Engineer: The target is the S4 domain protein YaaA, from the Terrabacteria group: MKEVRISTEYITLGQFLKLAYIVDTGGQAKAFLADRSVYVNGEPENKRGKKLYKNDIIAVEGCGKFKITGN

The starting design is this antibody Fv: VH: QVQLVQSGAEVKKPGSSVKVSCKASGYTFTSRSISWVRQAPGQGLEYLGIIYTKRGRANYNEKFKGRVTITADKSTSTAYMELSSLRSEDTAVYYCAREPIYSANEEDRQLVWGQGTMVTVSS VL: DVVMTQSPLSLPVTLGQPASISCRSSQSVERGGGHTYLYWFQQRPGQSPRRLIYEGSERDSGVPDRFSGSGSGTDFTLKISRVEAEDVGVYYCMQSLHFPRTFGQGTKLEIK

Predicted complex (target, then binder):
Amino acid sequence: MKEVRISTEYITLGQFLKLAYIVDTGGQAKAFLADRSVYVNGEPENKRGKKLYKNDIIAVEGCGKFKITGN
Amino acid sequence: QVQLVQSGAEVKKPGSSVKVSCKASGYTFTSRSISWVRQAPGQGLEYLGIIYTKRGRANYNEKFKGRVTITADKSTSTAYMELSSLRSEDTAVYYCAREPIYSANEEDRQLVWGQGTMVTVSS
Amino acid sequence: DVVMTQSPLSLPVTLGQPASISCRSSQSVERGGGHTYLYWFQQRPGQSPRRLIYEGSERDSGVPDRFSGSGSGTDFTLKISRVEAEDVGVYYCMQSLHFPRTFGQGTKLEIK
């Protein structure tokens, strides 16, 4: 399981996709979420604006599983 | 249990088309992409393309672009791969596969294959 | 297209001995953040392919721990610590970072 470290209270799912190097741009993030399944803490999620916090677990179709970590 | 059941073997003449079906069951069809791969007798694996069933968008290996069409029917939970202008070198077993997602659920993590469809192209 | 080159193409192994299969890609199959888009598949005689390893080193569910994947960038290795009779088959590496996905030529593992 890969870790994505954040220095803020949260990041959005769209920001996560960029920060985790799954996509390069916000437009790519939107297209990715339209095509692929993503789960946040076991629940399906498709909204780019979904807030992700420390210890959230994100499962991404084709890219594996990630944990949000803090400072 | 997740299953992908493909249509039966086909014998085709050069220049014709084949359409292989892949019926999915045991999961929400639009939650996962379906990819297509082929294997000629005694040969390795070759990727044809993928359909993102969530919105019905397909992406094709350029080698087959113009000859391959991949579609999905959400109402029947079935993906299709159609290959046109068949040649003898298109003789192969064609597989569909459900893309995994790496969650805590063991079933979600599995790459599930169809049983394969033999397509023989001969004159 | 990214070319995936496997070595060896034929691998006769004595039961209980280790086996090692190399896979080299013509371009890196890694992105920033440590993402490795390298997969290993096993195809037993007469069967559909089965994924063994994802993310270069993660075993799929139900894969015995005698299978391990390692490597980075363009050079990857599948190891079997002790070969068993059920391990006979053809092994393929695959990359999924660069579209289209491409496979290695395959390595046929046989018991000698």
């Amino acid at each position: 399981m890969k870790e994505v470290r954040i220095s803020t209270e949260y990041i959005t799912l769209g920001q996560f996709l960029k920060l985790a190097y799954i996509v390069d741009t916000g437009g790519q993030a939107k297209a990715f979420l339209a095509d692929r399944s993503v789960y946040v803490n076991g629940e399906p999620e498709n909204k780019r604006g979904k807030k992700l916090y420390k210890n959230d677990i994100i499962a991404v179709e084709g890219c594996g599983k990630f944990k949000i970590t803090g400072n | 249990q997740v299953q992908l059941v493909q249509s039966g073997a086909e014998v085709k003449k050069p220049g014709s088309s084949v359409k292989v079906s892949c019926k999915a069951s045991g999961y929400t069809f639009t939650s996962r992409s379906i990819s297509w791969v082929r294997q000629a007798p005694g040969q390795g694996l070759e990727y044809l393309g993928i359909i993102y069933t969530k919105r019905g968008r397909a992406n094709y290996n350029e080698k087959f672009k113009g000859r391959v069409t991949i579609t999905a029917d959400k109402s029947t939970s079935t993906a299709y791969m159609e290959l046109s202008s068949l040649r003898s070198e298109d003789t192969a077993v064609y597989y569909c596969a459900r893309e995994p997602i790496y969650s805590a659920n063991e079933e979600d993590r599995q790459l599930v294959w169809g049983q394969g469809t033999m397509v023989t192209v001969s004159s | 297209d990214v070319v995936m080159t496997q070595s060896p193409l034929s691998l006769p192994v004595t039961l209980g001995q280790p086996a090692s299969i190399s896979c080299r890609s013509s371009q890196s199959v890694e992105r920033g953040g440590g993402h490795t888009y390298l997969y290993w598949f096993q195809q037993r005689p007469g069967q559909s392919p089965r994924r063994l390893i994802y993310e270069g080193s993660e075993r799929d569910s139900g894969v015995p721990d005698r299978f391990s994947g390692s490597g980075s960038g363009t050079d990857f290795t599948l190891k079997i610590s002790r070969v068993e009779a059920e391990d006979v088959g053809v092994y393929y590496c695959m990359q999924s970072l660069h579209f289209p996905r491409t496979f290695g030529q395959g390595t046929k593992l046989e018991i000698k």

How does it sit?

Analyst: Structures and binding effects here are model predictions, and experiments might show otherwise. Numbering runs sequentially along each chain.

Heavy Tyr52, Lys54, Arg55 and Arg57 gather around target Asp35, while heavy Ser31 and Ser33 hydrogen-bond to target Ser37 and Glu61. In CDR-H3, heavy Ile101 lies across the target's strands. Light Arg31 and His35 meet target Tyr21, and light Glu55 forms a salt bridge with target Lys2.

Engineer: What does heavy Y102F do in the first round?

Analyst: Heavy Tyr102 rests against target Gly64. Removing its hydroxyl is expected to hurt badly. The variant cannot be placed reliably, and the original contact doesn't explain so large a loss.

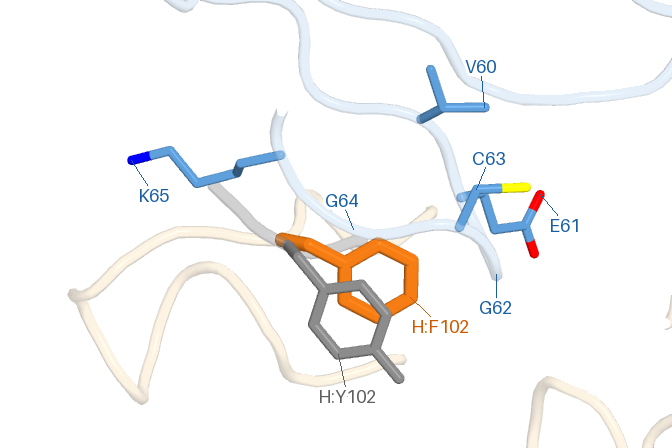
Heavy Y102F beside target Val60 through Lys65, with the old side chain gray, the new one orange and target residues blue. Only one of the repeated predictions is pictured each time, with dashes for its possible hydrogen bonds; some don't hold up in repeat predictions, and the text doesn't count them.

Engineer: And heavy S31Y + heavy R55K?

Analyst: Heavy Ser31 makes a backbone hydrogen bond to target Ser37; heavy Arg55 touches target Ala34 and pairs with target Asp35. The combination is predicted to be very harmful, leaving no dependable pose. Either mutation could be responsible.

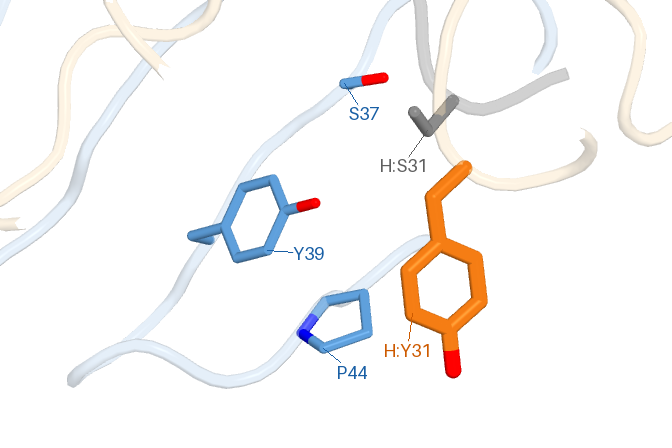
Heavy S31Y with target Ser37, Tyr39 and Pro44.

Engineer: What about heavy S33Q?

Analyst: This CDR-H1 serine hydrogen-bonds to target Glu61 through both backbone and side chain. Glutamine is expected to hurt severely. Its placement is uncertain, but it may be too long for the space serine occupies.

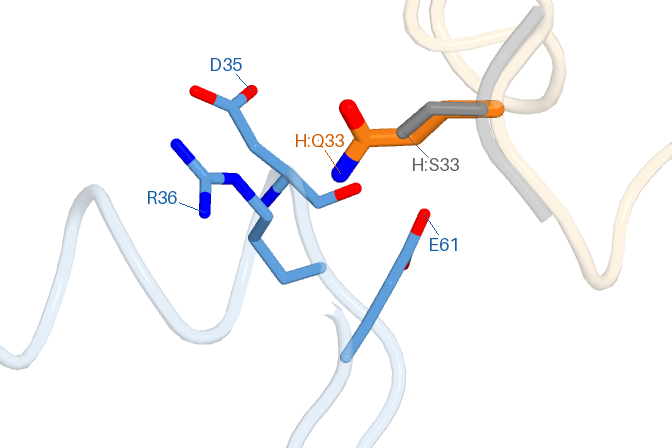
Heavy S33Q, laid onto the earlier pose, with target Asp35, Arg36 and Glu61.

Engineer: How does heavy Y102R + heavy S103D fare?

Analyst: Heavy Tyr102 contacts target Gly64, and heavy Ser103 grazes target Ala59 and Lys65. The pair is predicted to be harmful. No trustworthy pose shows which new charge matters, and the start remains the best design so far.

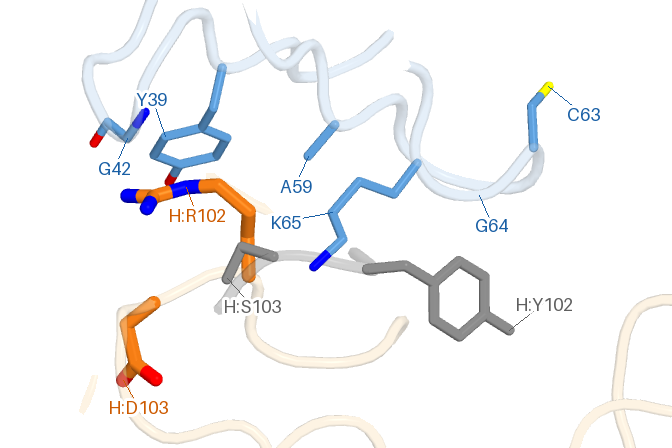
Heavy Y102R + heavy S103D, laid onto the earlier pose, with target Tyr39, Ala59, Gly64 and Lys65.

Engineer: What about light G34I?

Analyst: This CDR-L1 glycine only brushes target Lys2. Isoleucine is expected to help greatly and is carried forward. It makes a backbone hydrogen bond to target Lys2 and settles against target Ala20 and Tyr21, probably burying nonpolar surface that glycine leaves uncovered.

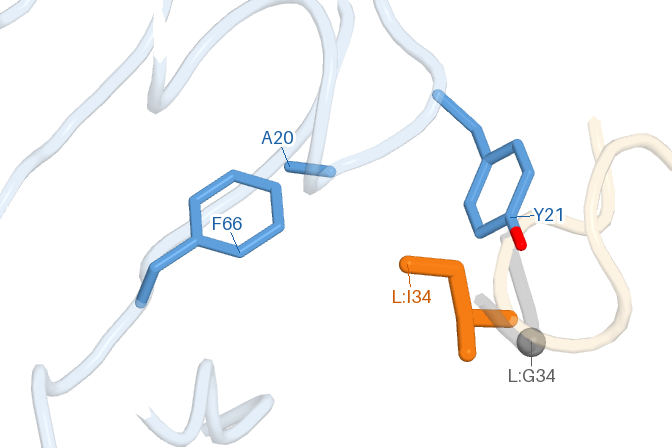
Light G34I with target Ala20, Tyr21 and Phe66.

Engineer: On that design, what does heavy A104Y do?

Analyst: Heavy Ala104 has no lasting target contact. Tyrosine is predicted to be harmless but no improvement, so alanine stays. The ring only skims target Asn41, Gly42, Ile57 and Lys65, apparently too loosely to matter.

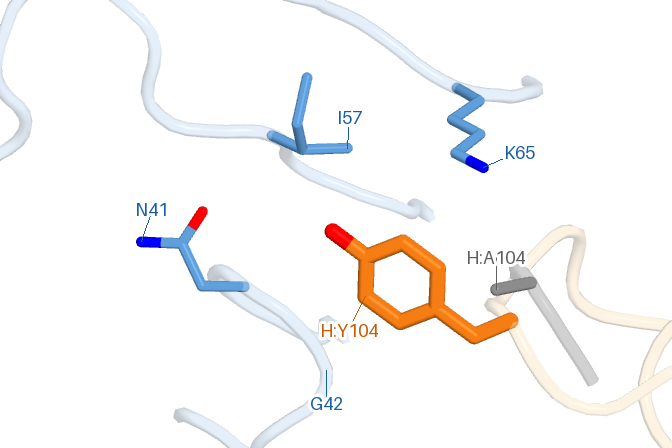
Heavy A104Y with target Asn41, Gly42, Ile57 and Lys65.

Engineer: And light G32W?

Analyst: Light Gly32 just reaches target Tyr21. Tryptophan is expected to hurt a great deal. It lies against that tyrosine, but light Arg31 loses its hydrogen bond to the tyrosine's backbone, and light Ile34 leaves target Ala20. The bulk seems to displace useful neighbours.

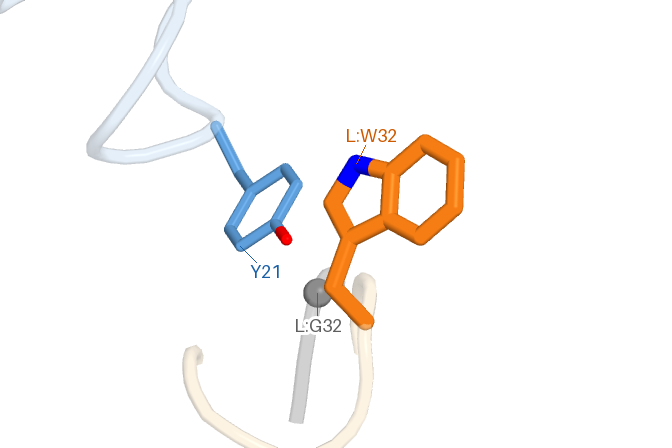
Light G32W with target Tyr21.

Engineer: What happens with heavy I101F + light R31W?

Analyst: Heavy Ile101 contacts target Ser37, Tyr39, Ala59, Val60 and Glu61. Light Arg31 leans on target Tyr21, bonds to the backbone of target Tyr21 and Ile22, and forms a salt bridge with target Asp24. The pair is predicted to be very harmful, with no reliable pose. Phenylalanine may fit poorly, and tryptophan cannot supply the salt bridge, but their effects can't be separated.

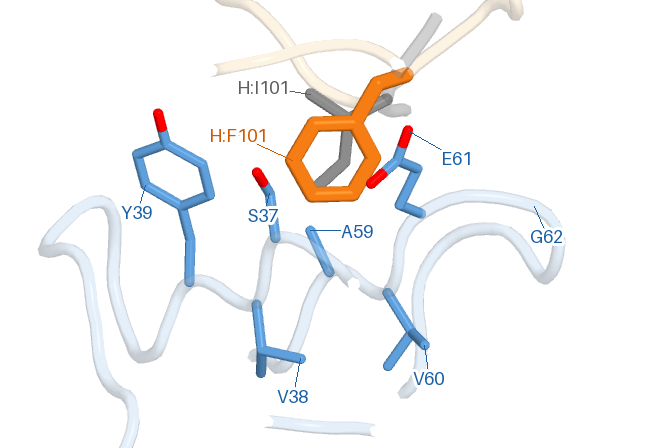
Heavy I101F with target Ser37, Tyr39, Ala59, Val60 and Glu61.

Engineer: How about heavy S103L?

Analyst: Heavy Ser103 makes only glancing contact with target Ala59. Leucine is expected to help, and joins light Ile34 in the best design so far. It rests on target Tyr39, a hydrophobic contact that may outweigh heavy Ile101 slipping off target Ser37, Ala59 and Val60.

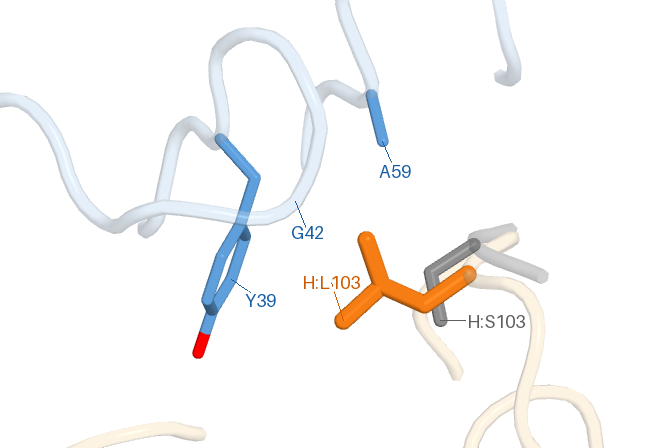
Heavy S103L with target Tyr39, Gly42 and Ala59.

Engineer: What does heavy R55S + heavy Y102D do?

Analyst: Heavy Arg55 touches target Ala34 and forms a salt bridge with target Asp35; heavy Tyr102 meets target Gly64. The pair is predicted to be helpful, and both are kept. Heavy Ser55 hydrogen-bonds to target Asp35, and heavy Asp102 lies against target Lys65, where opposite charges may suit each other. Heavy Ile101 regains its lost contacts, although heavy Ser33 loses its backbone bond to target Glu61. Neither mutation can take the credit alone.

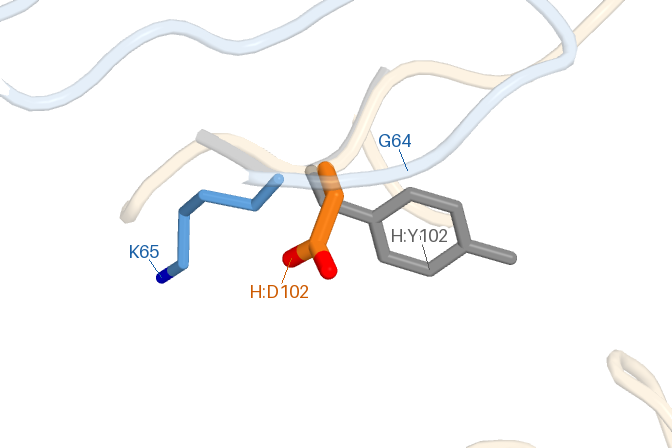
Heavy Y102D with target Gly64 and Lys65.

Engineer: And light G32W on this background?

Analyst: Light Gly32 still grazes target Tyr21. The mutation is expected to hurt here too. Tryptophan again meets that tyrosine while light Ile34 loses target Ala20, which suggests crowding within the loop.

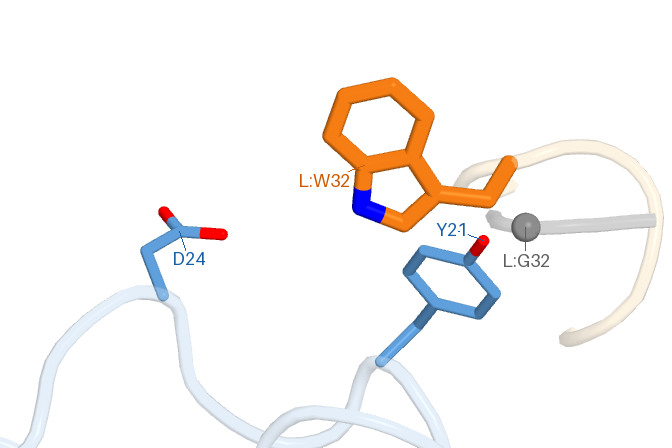
Light G32W with target Tyr21 and Asp24.

Engineer: What about heavy D102M?

Analyst: Heavy Asp102 sits against target Lys65. Methionine is predicted to be neutral, so aspartate stays. Methionine contacts target Gly64 instead, implying that a negative charge isn't essential here.

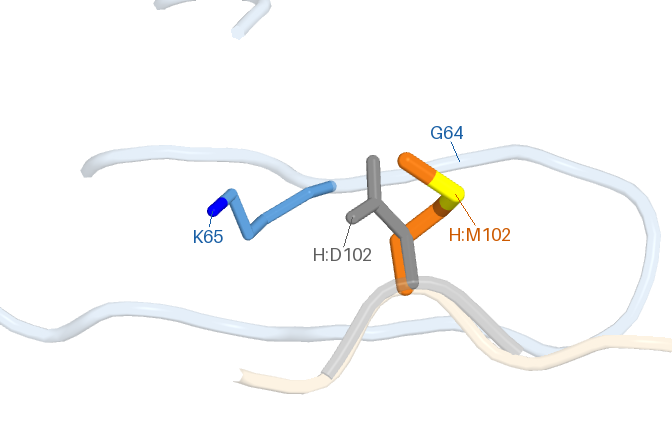
Heavy D102M with target Gly64 and Lys65.

Engineer: How does the round with heavy K54R go?

Analyst: This CDR-H2 lysine touches target Asp35 and hydrogen-bonds to target Asn46 and the backbone of target Leu33 and Arg36. Arginine is expected neither to help nor to hurt, and isn't kept. It bonds to the backbone of target Leu33, Ala34 and Arg36, so either long, positive donor seems to serve.

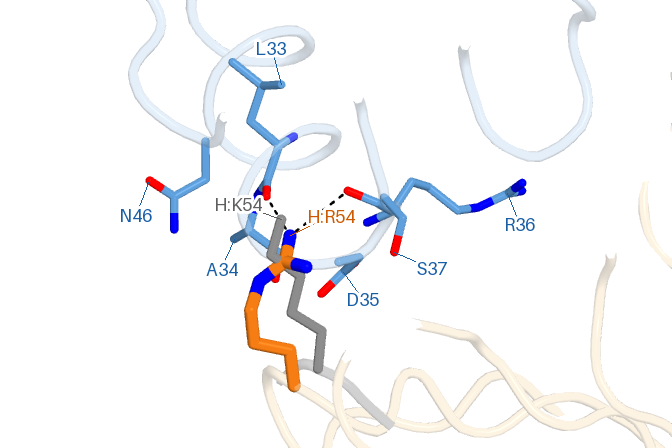
Heavy K54R with target Leu33 through Ser37 and Asn46.

Engineer: And light Y37F?

Analyst: Light Tyr37 lightly brushes target Gly62 and Cys63. The mutation is predicted to be harmless, without a gain, so tyrosine remains. Phenylalanine rests on target Cys63, and heavy Tyr52 gains a hydrogen bond to target Arg36. The lost hydroxyl appears dispensable.

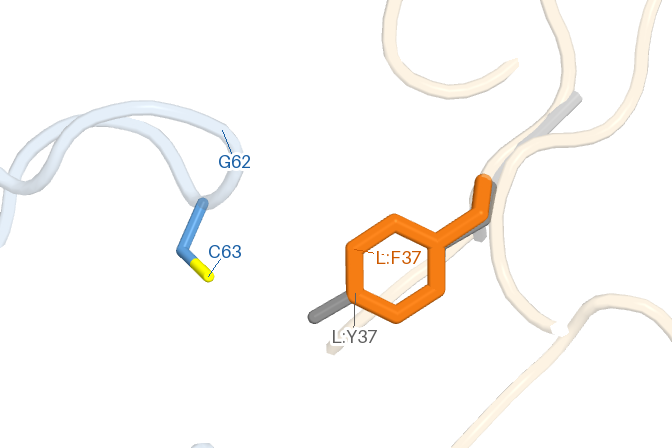
Light Y37F with target Gly62 and Cys63.

Engineer: What does heavy L103F do?

Analyst: Heavy Leu103 lies on target Tyr39. Phenylalanine is expected to hurt. It contacts target Lys2 instead, and heavy Ile101 loses target Ser37, Ala59 and Val60. Heavy Ser31, Ser33 and Asp102 gain backbone hydrogen bonds, which apparently don't make up for the rearranged packing.

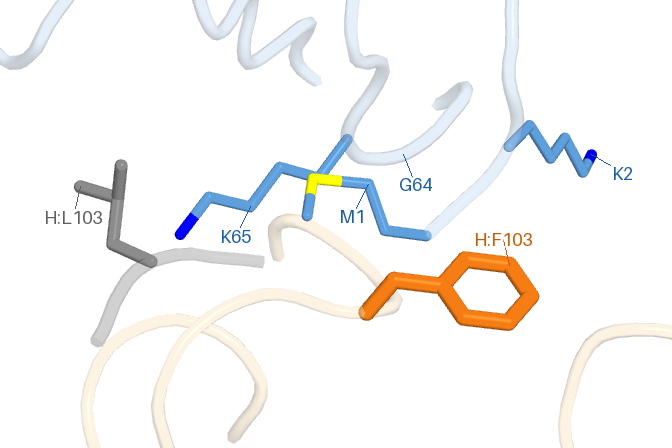
Heavy L103F, with the old binder laid onto the new pose, beside target Met1, Lys2, Gly64 and Lys65.

Engineer: How about heavy I101L + light G32L?

Analyst: Heavy Ile101 spans target Ser37, Tyr39 and Ala59 through Glu61, while light Gly32 skims target Tyr21. The pair is predicted to be harmful. Heavy Leu101 loses target Ser37, though heavy Ser33 regains its backbone bond and heavy Asp102 reaches target Gly64. Light Leu32 meets target Tyr21 as light Ile34 leaves target Ala20. That resembles the tryptophan rounds, but either mutation could contribute.

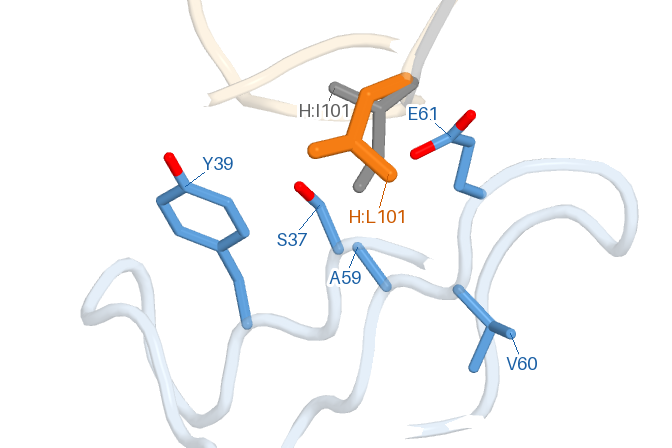
Heavy I101L with target Ser37, Tyr39, Ala59, Val60 and Glu61.

Engineer: Which design comes out best overall?

Analyst: The one carrying heavy R55S + heavy Y102D + heavy S103L + light G34I. It is predicted to be far better than the start, with a confidently modelled interface: VH: QVQLVQSGAEVKKPGSSVKVSCKASGYTFTSRSISWVRQAPGQGLEYLGIIYTKSGRANYNEKFKGRVTITADKSTSTAYMELSSLRSEDTAVYYCAREPIDLANEEDRQLVWGQGTMVTVSS VL: DVVMTQSPLSLPVTLGQPASISCRSSQSVERGGIHTYLYWFQQRPGQSPRRLIYEGSERDSGVPDRFSGSGSGTDFTLKISRVEAEDVGVYYCMQSLHFPRTFGQGTKLEIK

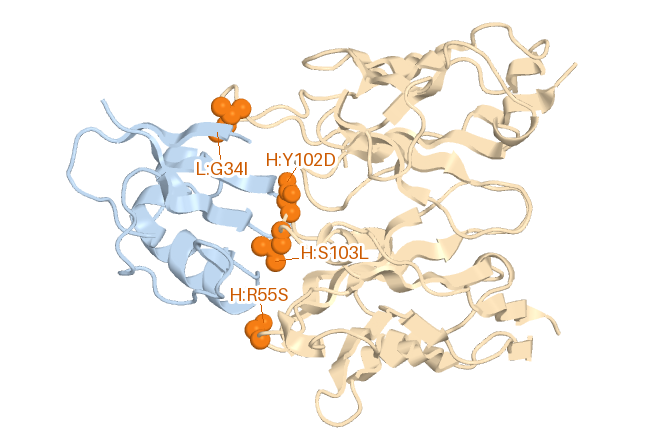
The whole final complex, with the target pale blue, the binder pale orange and side chains that differ from the start as orange spheres.

Engineer: What does this target want from a binder?

Analyst: The predictions favor aliphatic side chains on two patches: light Ile34 against target Ala20 and Tyr21, and heavy Leu103 on target Tyr39, beside heavy Ile101 across the strands.

Polar contacts surround these. The favored design keeps short heavy serines 31 and 33 at target Ser37 and Glu61, lysine or arginine at heavy 54 for the target's backbone, and heavy Tyr52, Ser55 and Arg57 around target Asp35. Light Arg31 pairs with target Asp24, while light His35 and Glu55 hold target Lys2, though many of these positions are never varied alone. Heavy 102 follows no simple rule: aspartate and methionine fare alike, yet phenylalanine does far worse than tyrosine in the starting design.

The predictions argue against bulk at light 32, glutamine at heavy 33 and phenylalanine at heavy 103. They favor larger side chains where there is nonpolar surface to cover, with each new contact weighed against what its neighbours lose.